# Fitting an Antibody Fv to a SgcJ/EcaC Family Oxidoreductase

A single aspartate stands out on this target. It sits in a loop beside a proline, carries a negative charge, and is flanked by oily side chains. A binder here must satisfy the charge and cover the grease around it. The target is a SgcJ/EcaC family oxidoreductase from Euryhalocaulis, and the binder is an antibody Fv with two chains, VH and VL. Structures and outcomes alike were computed, not measured: each candidate was judged from its modelled complex.

Target sequence: MTHRFFAAASVAALIAGPAVASDWDLNERFEAGMEAEDAAALAALFEEDAISYGPDGQTARGRAEIQASWQGFFDAFDNITLELAPDGSHGDDQTHAEWGIYTLTMTPAAGGEEITSMGRYTDYSVKSEDGWRYKFDHASPMAE

Starting binder: VH: EVQLQQSGTVLARPGASVKMSCEASGYTSSYVLIHWVKQRPGQGLEWIGAINLNSGSTSYIQKFKGKAKLTAVTSTTSVYMELSSLTNEDSAVYYCTLEKLFSPMQYWGQGTLVTVSA VL: EIVLTQSPVTLSVTPGDSVSLSCRASRDVKILLHWFQQTSHESPRLLIKYAAVLVSGIPSRFSGSGSGTDFTLSINSVETEDFGMYFCQQSKQYAYTFGGGTKLEIK

Structure prediction before any mutation:
Amino acid sequence: MTHRFFAAASVAALIAGPAVASDWDLNERFEAGMEAEDAAALAALFEEDAISYGPDGQTARGRAEIQASWQGFFDAFDNITLELAPDGSHGDDQTHAEWGIYTLTMTPAAGGEEITSMGRYTDYSVKSEDGWRYKFDHASPMAE
Amino acid sequence: EVQLQQSGTVLARPGASVKMSCEASGYTSSYVLIHWVKQRPGQGLEWIGAINLNSGSTSYIQKFKGKAKLTAVTSTTSVYMELSSLTNEDSAVYYCTLEKLFSPMQYWGQGTLVTVSA
Amino acid sequence: EIVLTQSPVTLSVTPGDSVSLSCRASRDVKILLHWFQQTSHESPRLLIKYAAVLVSGIPSRFSGSGSGTDFTLSINSVETEDFGMYFCQQSKQYAYTFGGGTKLEIK
């Protein structure tokens, strides 16, 4: 079984006004963390007091809970792939928002068949001296 | 909100079978497991097995293989557990509970009491 | 089969005390260890998932820690509604298993 990670397609949203910050790197860093199945690396992409609203209605508050949630996911599932299909983005050199559709494929480590879950995501990130970090993200599975 | 509604109390005789139900509602995930848990009076929790609502795949703890049978109706969100060859040791409350992504066994039914007596 | 051993079996305390409950796994379960509370005549309630993640709606006086084989549930300043049974459960592999439970009772 192999892991596949898809870089978020950079749909160069036709942005009115100032150009989207060219140094926004969270897609690359998120992909690297997912590819490595590295919960600490993923959690470091979030601000210390960030909030992650998970796809099944679960909320992780703060970096420590976000790390534990990703670690639980990586421990519970094998052969994880995530595909992000952005519908749009908006931002400047200080803020960035992205929204779109995710497709998540995984196999329960305890046993069972491969599962595909599809839904909507939104994330919002801010830039500080230390680079870009998520302030929050949200994912919800689509009905059907 | 996720809700699980279980069928009512069962009185049965030794050697019989019982079939109980668990109806799940209020979820939108494509990854849903229904687990079944036994609890005898004044005792701890014992995992029986699970059924995947999407695939119908089942898993059981060894002592319940051949004893418990989990099924799901493809057109609804109802799950059934049948217990066969009942003995006094099967007298217990039986819970169904629902697992989703990031939500291990978070939502529980109210329990079905089974009493086996001569 | 992974055996979960909880200790102590019974813990008698006065409201306001802080307590720790132990769960030890016979094999490495990583962080796939969850804590449940059960009060009389009610269904179990999930308190902590993935060893340390507090479930939404659970009071912040509950916390969990550990990984691998040794896990702890802590209750800071026990309240009267906290008395009852506490169970750990692993989801590392089938068959899923529960610990035998710790009874938290009023002194």
């Amino acid at each position: 079984m192999t892991h596949r990670f898809f870089a978020a397609a950079s749909v160069a949203a036709l942005i009115a006004g100032p150009a989207v910050a060219s140094d926004w790197d969270l897609n690359e860093r998120f992909e690297a963390g997912m590819e490595a199945e590295d919960a600490a690396a993923l959690a470091a992409l979030f601000e210390e007091d960030a909030i992650s609203y998970g796809p099944d209605g679960q909320t992780a508050r703060g970096r420590a809970e976000i790390q534990a949630s990703w670690q639980g996911f990586f421990d519970a599932f094998d052969n994880i792939t995530l595909e992000l299909a952005p519908d749009g983005s908006h931002g400047d050199d200080q803020t960035h928002a992205e929204w779109g559709i995710y497709t998540l494929t995984m196999t329960p480590a305890a046993g069972g068949e491969e599962i595909t879950s599809m839904g909507r995501y939104t994330d919002y990130s801010v830039k500080s001296e230390d680079g870009w970090r998520y302030k929050f993200d949200h994912a919800s599975p689509m009905a059907e | 909100e996720v809700q699980l509604q279980q069928s009512g109390t069962v009185l049965a005789r030794p050697g019989a079978s019982v079939k109980m139900s668990c109806e799940a509602s209020g979820y939108t995930s494509s990854y849903v497991l229904i687990h079944w848990v036994k609890q005898r009076p004044g005792q701890g929790l014992e995992w029986i097995g699970a059924i995947n609502l999407n695939s119908g795949s089942t898993s059981y703890i060894q002592k319940f293989k051949g004893k418990a049978k989990l099924t799901a109706v493809t057109s609804t969100t109802s799950v059934y557990m049948e217990l066969s060859s009942l003995t006094n040791e099967d007298s217990a409350v039986y819970y169904c509970t629902l697992e989703k992504l990031f939500s291990p066994m978070q939502y529980w039914g109210q329990g079905t009491l089974v009493t086996v007596s001569a | 089969e992974i055996v979960l051993t909880q200790s102590p079996v019974t813990l008698s305390v006065t409201p306001g005390d802080s307590v720790s409950l132990s769960c030890r796994a016979s094999r490495d379960v990583k962080i796939l260890l969850h804590w449940f509370q059960q009060t009389s005549h009610e269904s179990p309630r999930l308190l902590i998932k993935y060893a340390a993640v507090l479930v939404s709606g659970i009071p912040s006086r509950f916390s969990g820690s550990g990984s691998g084989t040794d896990f702890t549930l802590s209750i800071n300043s026990v309240e009267t509604e906290d008395f009852g049974m506490y169970f750990c459960q692993q989801s590392k592999q089938y068959a899923y298993t529960f610990g035998g439970g710790t009874k938290l009772e009023i002194k």

Residues are numbered sequentially along each chain, not by an antibody scheme. The aspartate is target D56, next to P55. Around it lie target F73 and F77, at and just past the end of a helix, and M106 and I115 on strands. In the starting model, VH covered this region through CDR-H1 and CDR-H3. VL sat over the helix around target G72 and D75, and reached A110 in a loop.

Each candidate below changed one or two residues of the current lead. Before reading each outcome, try to guess it from the chemistry.

## VH S30->F

VH S30 sits in CDR-H1. In the starting model its side chain hydrogen-bonded to the backbone of target T116. The mutation replaced this small polar residue with a large aromatic one.

For the candidate carrying S30->F, association with the target was predicted to be favored over the starting design, and the mutation was carried forward. F30 packed against target M106, I115, S117 and P141. Two contacts elsewhere were lost, VH F102 with P55 and VL V53 with A68. The likely reason for the gain is that an oily ring suits a largely oily patch better than a serine does.

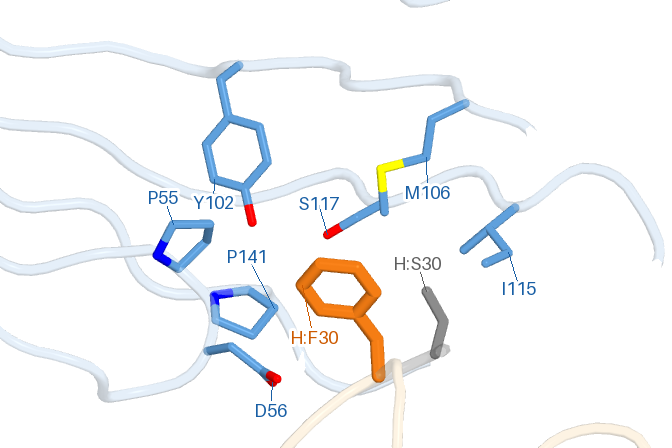
VH S30->F in close-up, with the old side chain gray, the new one orange and target residues including M106, I115, S117 and P141 blue. In every panel, a dashed line is a polar contact in that particular model; some don't hold up in repeat predictions, and the text doesn't count them.

## VH S29->Q + VL S91->L

VH S29, the neighbor of F30, hydrogen-bonded to target D56. VL S91, in CDR-L3, made only a slight contact with target A110. The first mutation lengthened a polar side chain, and the second swapped a polar one for an oily one.

The modelling suggested that S29->Q + S91->L severely compromised binding, so the current lead stayed as it was. Neither new side chain could be placed with confidence, so there are no new contacts to interpret. The pair also leaves open which mutation did the harm.

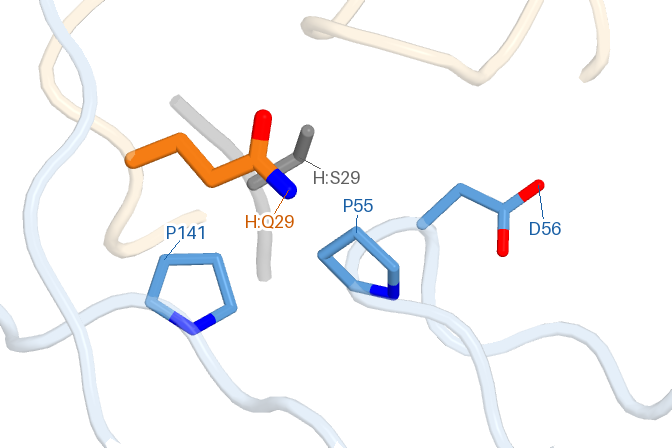
VH S29->Q in close-up, with target P55, D56 and P141.

## VH T28->L + VL Q93->E

VH T28, in CDR-H1, had no lasting contact with the target. VL Q93, in CDR-L3, only grazed target A110. One mutation added an oily side chain, and the other a negative charge.

The predicted consequence of T28->L + Q93->E was strengthened binding, and both mutations joined the current lead. Yet L28 still made no lasting contact, and E93 touched A110 as lightly as Q93 had. The contacts do not explain the gain, nor do they show which mutation mattered.

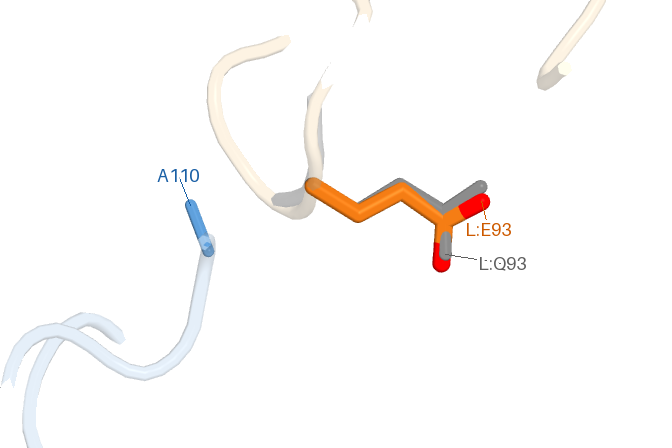
VL Q93->E in close-up, with target A110.

## VH Q106->S + VL Y94->I

VH Q106, in CDR-H3, made a marginal contact with target Q58. VL Y94, in CDR-L3, packed against target A110. The mutations shortened the first side chain and replaced the aromatic ring of the second with a branched oily chain.

Relative to the current lead, Q106->S + Y94->I was predicted to make the interaction with the target weaker, and neither mutation was kept. S106 lost the marginal contact, while I94 still packed against A110. Isoleucine may cover that surface less fully than tyrosine, but the two effects cannot be separated.

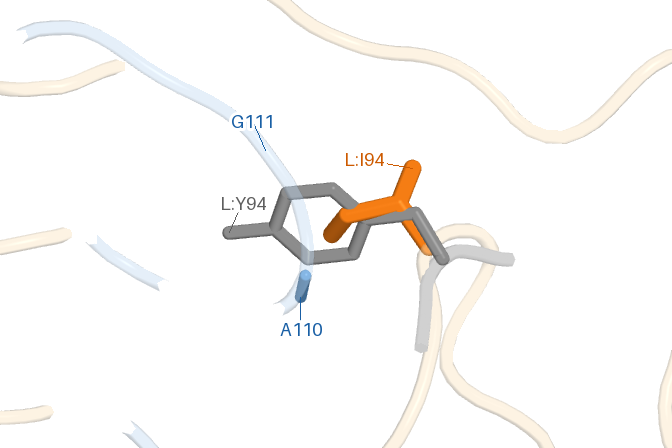
VL Y94->I in close-up, with target A110 and G111.

## VH L101->R + VL Y96->H

VH L101, in CDR-H3, sat at the center of the site. Its side chain packed against target D56, F73, F77 and M106, and its backbone hydrogen-bonded to D56. VL Y96, in CDR-L3, lightly touched A110. The mutations put a long, positively charged side chain at 101 and a smaller ring at 96.

With L101->R + Y96->H on the binder, predicted binding was far down against the current lead, which stayed unchanged. Neither new residue had a reliable position in the model. Arginine's charge might have been expected to pair with D56, but the same spot is lined by F73, F77 and M106, which offer a charge little.

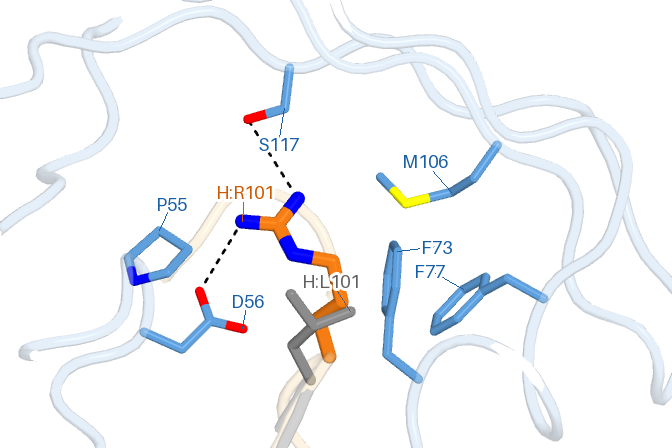
VH L101->R in close-up, with target residues including D56, F73, F77 and M106.

## VH S29->Q alone

Here the glutamine at VH 29 returned without a partner. In the current lead, the S29 side chain hydrogen-bonded to the backbone of target P55 and packed against D56.

Judged against the current lead, S29->Q was predicted to confer diminished binding to the target, and it was dropped. Q29 gave up both P55 and D56 and lay against target P141 instead. The longer side chain probably overshoots a place that a short polar one fills well.

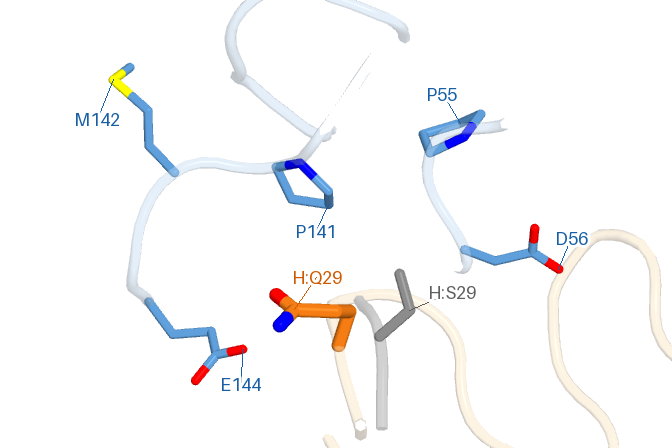
VH S29->Q in close-up, with target residues including P55, D56 and P141.

## VH L101->M + VL V53->G

L101 still had the central contacts described above. VL V53, in CDR-L2, packed against target E65. The mutations exchanged one oily side chain for a more flexible one at 101 and removed the side chain at 53.

For the candidate carrying L101->M + V53->G, association with the target was predicted to be disfavored relative to the current lead, which was retained. M101 kept every contact of L101, including the backbone hydrogen bond, and added P55 and L104. G53 lost E65, and VL L32 lost its contact with G72. The losses on the VL side may have outweighed the gains, though the pair does not prove it.

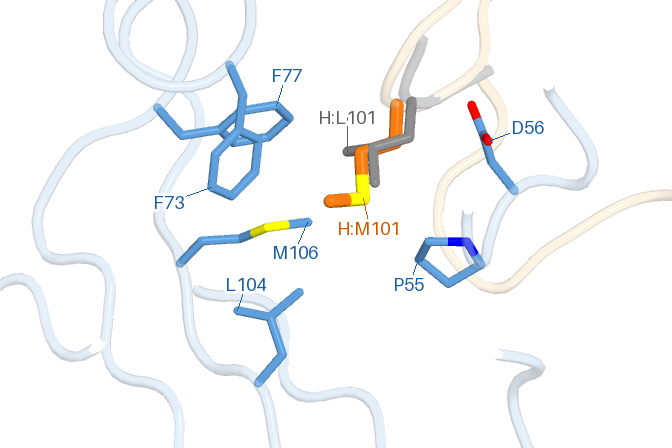
VH L101->M in close-up, with target residues including D56, F73, F77, L104 and M106.

## VH Y31->W

VH Y31, in CDR-H1, packed against target F77 and I115. The mutation replaced one aromatic side chain with a larger one.

The modelling suggested that Y31->W was neutral for binding, and the current lead kept its tyrosine. W31 held F77 and I115 and added P108, while VH S103 gained a hydrogen bond to target Q58. Either aromatic ring seems able to cover this oily surface.

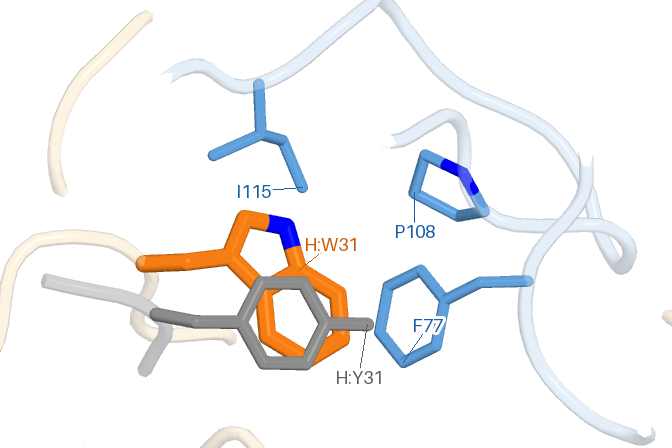
VH Y31->W in close-up, with target F77, P108 and I115.

## VH L101->T + VL V55->L

Position 101 changed again, this time to a shorter, partly polar side chain. L101 still packed against target D56, F73, F77 and M106. VL V55, in CDR-L2, made no lasting contact with the target, and its mutation lengthened an oily side chain.

The predicted consequence of L101->T + V55->L was strengthened binding, and both mutations were carried forward. T101 kept all of L101's contacts and the backbone hydrogen bond to D56. L55 still made no lasting contact, but nearby VL Y50 gained one with target S69. A compact side chain may be enough at 101, although V55->L could share the credit.

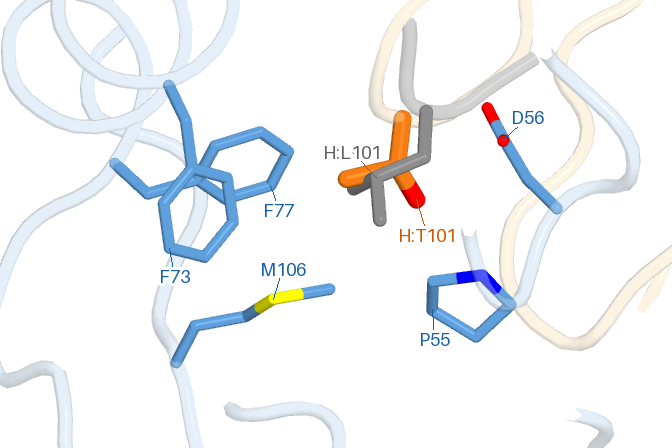
VH L101->T in close-up, with target residues including D56, F73, F77 and M106.

## VH K100->M + VH S103->T

Both positions lie in CDR-H3. The K100 side chain hydrogen-bonded to the backbone of target D56 and packed against D56 itself. S103 packed against target Q58. The mutations removed a positive charge and added a methyl group.

Relative to the current lead, K100->M + S103->T was predicted to make the interaction with the target neither stronger nor weaker, so the lead stayed. M100 still packed against D56 but lost the hydrogen bond. T103 made two hydrogen bonds to D56, one from its backbone. VH Y27 lost its contacts with P55, D56 and G57, while VL V53 gained A68. The new hydrogen bonds may have offset those losses.

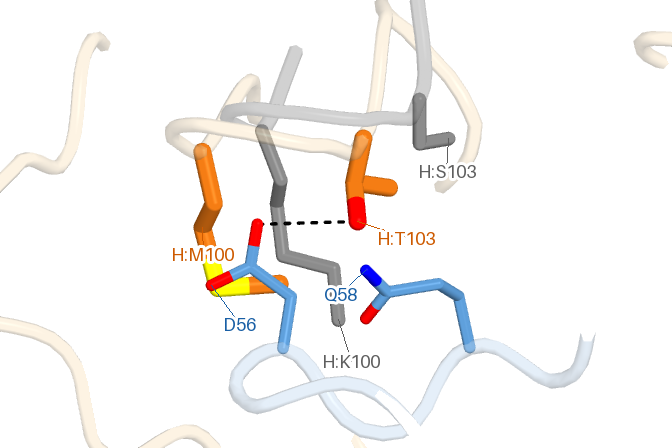
VH K100->M and S103->T in close-up, with target D56 and Q58.

## VH Y31->K + VH K100->R

In the current lead, Y31 packed against target F77, P108 and I115, while K100 held D56 as before. The mutations put a charge in place of the aromatic ring at 31 and exchanged one positive side chain for another at 100.

With Y31->K + K100->R on the binder, predicted binding was far down against the current lead, which was left alone. K31 kept only I115, while R100 reproduced K100's contacts. F102 gained L104 and M106, but Y27 lost P55, D56 and G57. Replacing a ring with a charge on an oily surface is the likelier cause, though the two mutations were not separated.

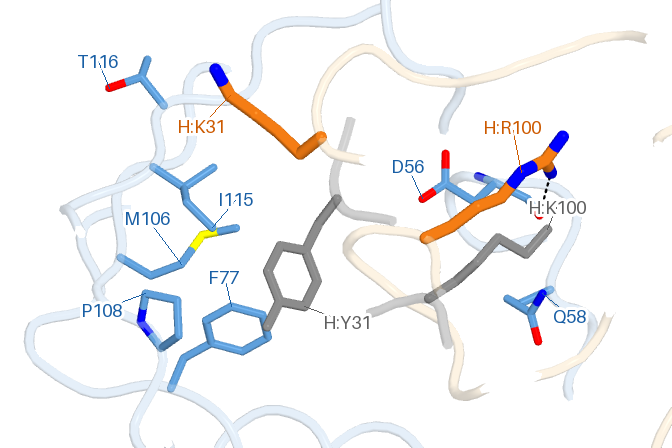
VH Y31->K and K100->R in close-up, with target residues including D56, F77, P108 and I115.

## VH Y27->R + VH F102->Y

The Y27 side chain, in CDR-H1, hydrogen-bonded to the backbone of target P55 and packed against D56 and G57. F102, in CDR-H3, packed against P55, D56, Q58, S69 and F73, and its backbone hydrogen-bonded to D56. One mutation replaced a ring with a charged chain, and the other added a hydroxyl to a ring.

Judged against the current lead, Y27->R + F102->Y was predicted to confer diminished binding to the target, and neither mutation was kept. R27 made no lasting contact. Y102 lost only S69. S29 also lost its hydrogen bond to P55, T101 its contact with M106, and Y50 its contact with S69. Losing the aromatic contact at 27 may be the larger cost, but this is uncertain.

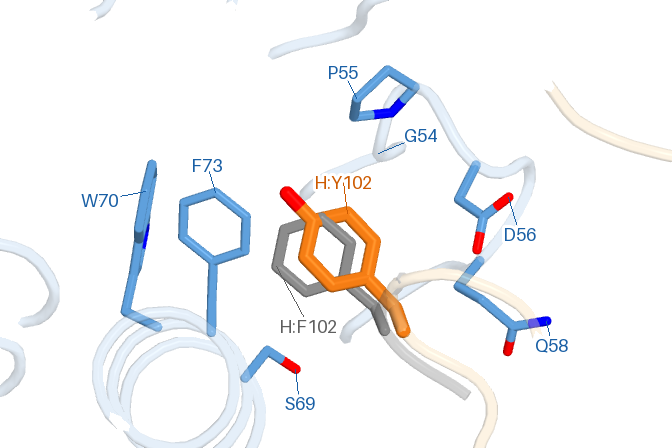
VH F102->Y in close-up, with target residues including P55, D56, Q58, S69 and F73.

## VH F30->K + VH F102->Y

F30 now packed against target P55, M106, S117 and P141. It was changed to lysine, alongside the same F102->Y.

For the candidate carrying F30->K + F102->Y, association with the target was predicted to be strongly disfavored relative to the current lead, which stood. The whole binding pose shifted. K30 moved to target E144, an oppositely charged partner, and gave up its former contacts. Y102 lost Q58, S69 and its backbone hydrogen bond to D56, and Y27 lost all its contacts. A charged side chain probably suits the oily patch near M106 and P141 poorly, though F102->Y may have contributed.

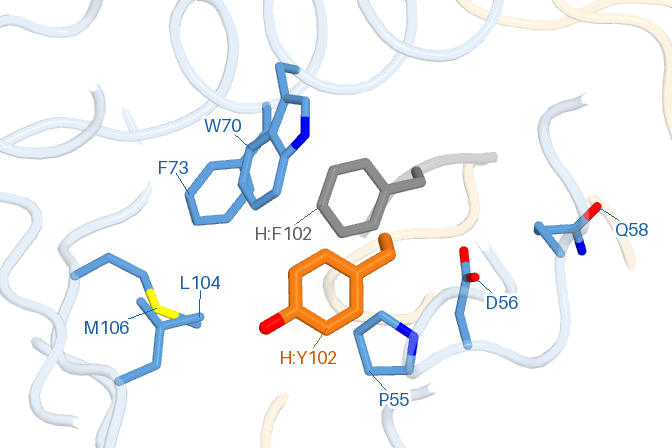
VH F102->Y in close-up, with target residues including P55, D56, F73 and L104.

## VH S103->R + VH Y107->D

S103 packed against target Q58, and Y107, also in CDR-H3, hydrogen-bonded to the same residue. The mutations introduced a long positive side chain and a short negative one.

The modelling suggested that S103->R + Y107->D compromised binding, and the current lead was unchanged. R103 still packed against Q58, but D107 made no lasting contact, and Y27 again lost P55, D56 and G57. The shorter aspartate may simply fail to reach Q58, though the arginine cannot be cleared of blame.

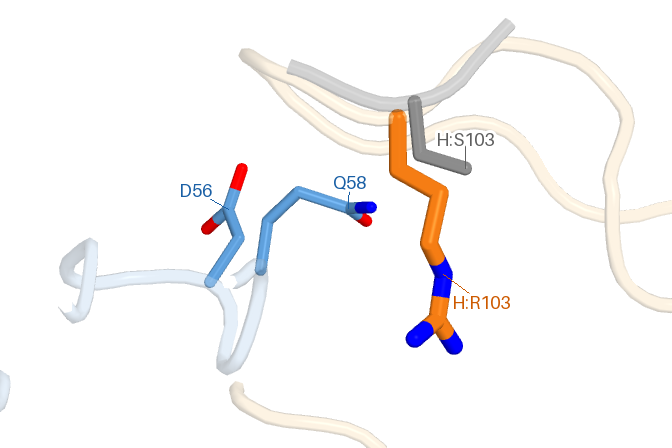
VH S103->R in close-up, with target D56 and Q58.

## VH F102->V + VL L32->D

F102 had the broad contacts listed above. VL L32, in CDR-L1, packed against target G72, D75 and A76. The mutations shrank an aromatic side chain to a small oily one and turned an oily one into a negative charge.

The predicted consequence of F102->V + L32->D was severely weakened binding, and both mutations were dropped. Neither residue could be placed with confidence. Setting a negative charge near target D75 invites repulsion, which may be part of the reason.

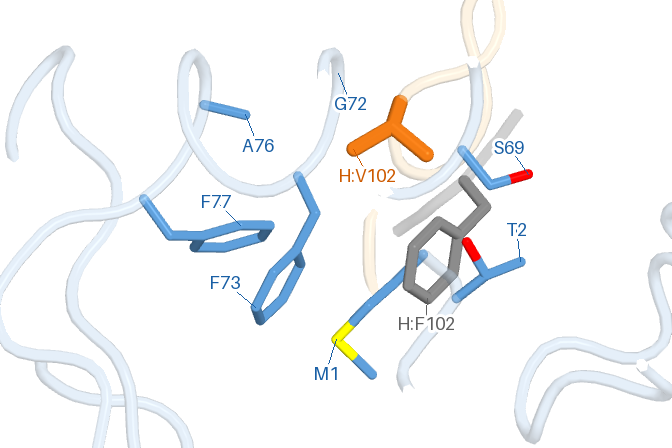
VH F102->V in close-up, with target residues including S69, G72, F73 and F77.

## VH S103->T alone

The threonine at 103 came back, this time with K100 intact. S103 packed against target Q58.

Relative to the current lead, S103->T was predicted to make the interaction with the target weaker, and the serine stayed. T103 made only slight contact with D56 and Q58, without the hydrogen bonds it had formed beside M100. Y27 lost its contacts, while V53 gained A68. The extra methyl may fit poorly next to K100. The same mutation came out level when paired with K100->M, so its effect appears to depend on its neighbor.

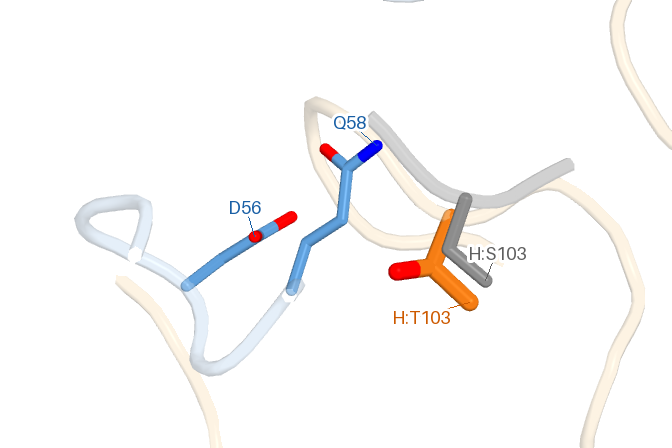
VH S103->T in close-up, with target D56 and Q58.

## VH Y27->R + VH S29->K

Both residues sit in CDR-H1, where their side chains hydrogen-bonded to the backbone of target P55 and packed against D56. Y27 also touched G57. Both were changed to long, positively charged side chains.

With Y27->R + S29->K on the binder, predicted binding was far down against the current lead, which remained in place. R27 made no lasting contact, and K29 only brushed P141. VH Q106 gained a hydrogen bond to Q58. Positive charge near D56 seems not to help when the side chains do not settle there.

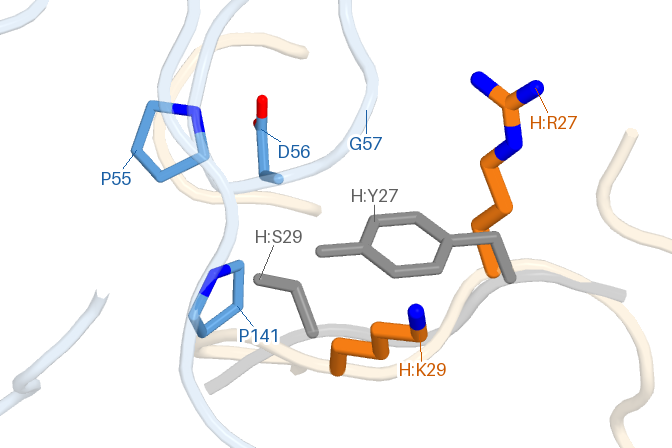
VH Y27->R and S29->K in close-up, with target P55, D56, G57 and P141.

## The final design

The best design overall carried VH T28->L, S30->F and L101->T, with VL V55->L and Q93->E. It was predicted to bind far better than the starting design, and its modelled interface was confident. Whether it binds in reality is unknown.

Final binder: VH: EVQLQQSGTVLARPGASVKMSCEASGYLSFYVLIHWVKQRPGQGLEWIGAINLNSGSTSYIQKFKGKAKLTAVTSTTSVYMELSSLTNEDSAVYYCTLEKTFSPMQYWGQGTLVTVSA VL: EIVLTQSPVTLSVTPGDSVSLSCRASRDVKILLHWFQQTSHESPRLLIKYAAVLLSGIPSRFSGSGSGTDFTLSINSVETEDFGMYFCQQSKEYAYTFGGGTKLEIK

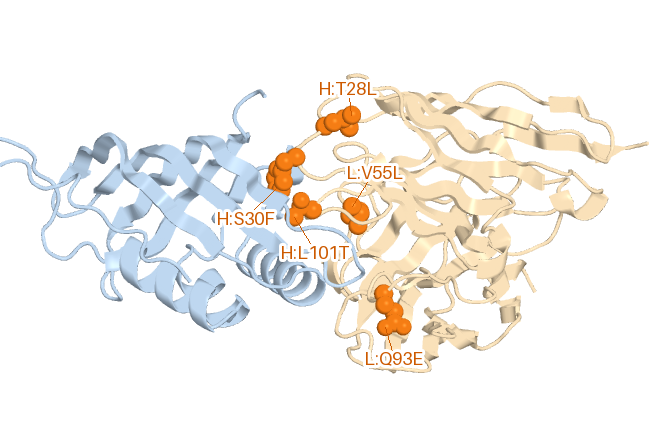
The whole final complex, with the target pale blue, the binder pale orange and the side chains that differ from the start shown as orange spheres.

## What this target wants from a binder

The predictions favor a VH that grips the loop at target P55 and D56 while covering the oily surface beside it. At VH 29, a short polar side chain is favored: glutamine alone was worse, and lysine was far worse alongside Y27->R. At 27, tyrosine holds P55, D56 and G57, and both candidates with arginine there lost ground, though always with a partner mutation.

At VH 30, phenylalanine is the clearest gain, since it was tested alone. At 31, an aromatic ring is favored, with tyrosine and tryptophan about equal. Lysine fared badly at both positions, but only in pairs.

In CDR-H3, threonine at 101 is the best choice seen, with the caveat that it arrived together with V55->L. Phenylalanine at 102 is worth keeping, because every candidate that changed it did worse, though never on its own. At 103, serine is favored while K100 is present. The K100 side chain holds the backbone of D56, but its loss was tolerated when S103->T came with it. Y107 reaches Q58 and is best left alone.

On VL, the predictions favor keeping oily L32 against the helix near D75, Y94 against A110, and V53 near E65, though each was tested only in a pair. The gain that came with T28->L and Q93->E is worth keeping but remains unexplained.

The main thing to avoid is reading D56 as a simple invitation to add positive charge. Arginine or lysine at 27, 29, 30, 31 or 101 always came with weaker predicted binding. What the models reward here is a close fit: short polar groups at the loop and aromatic rings over the grease.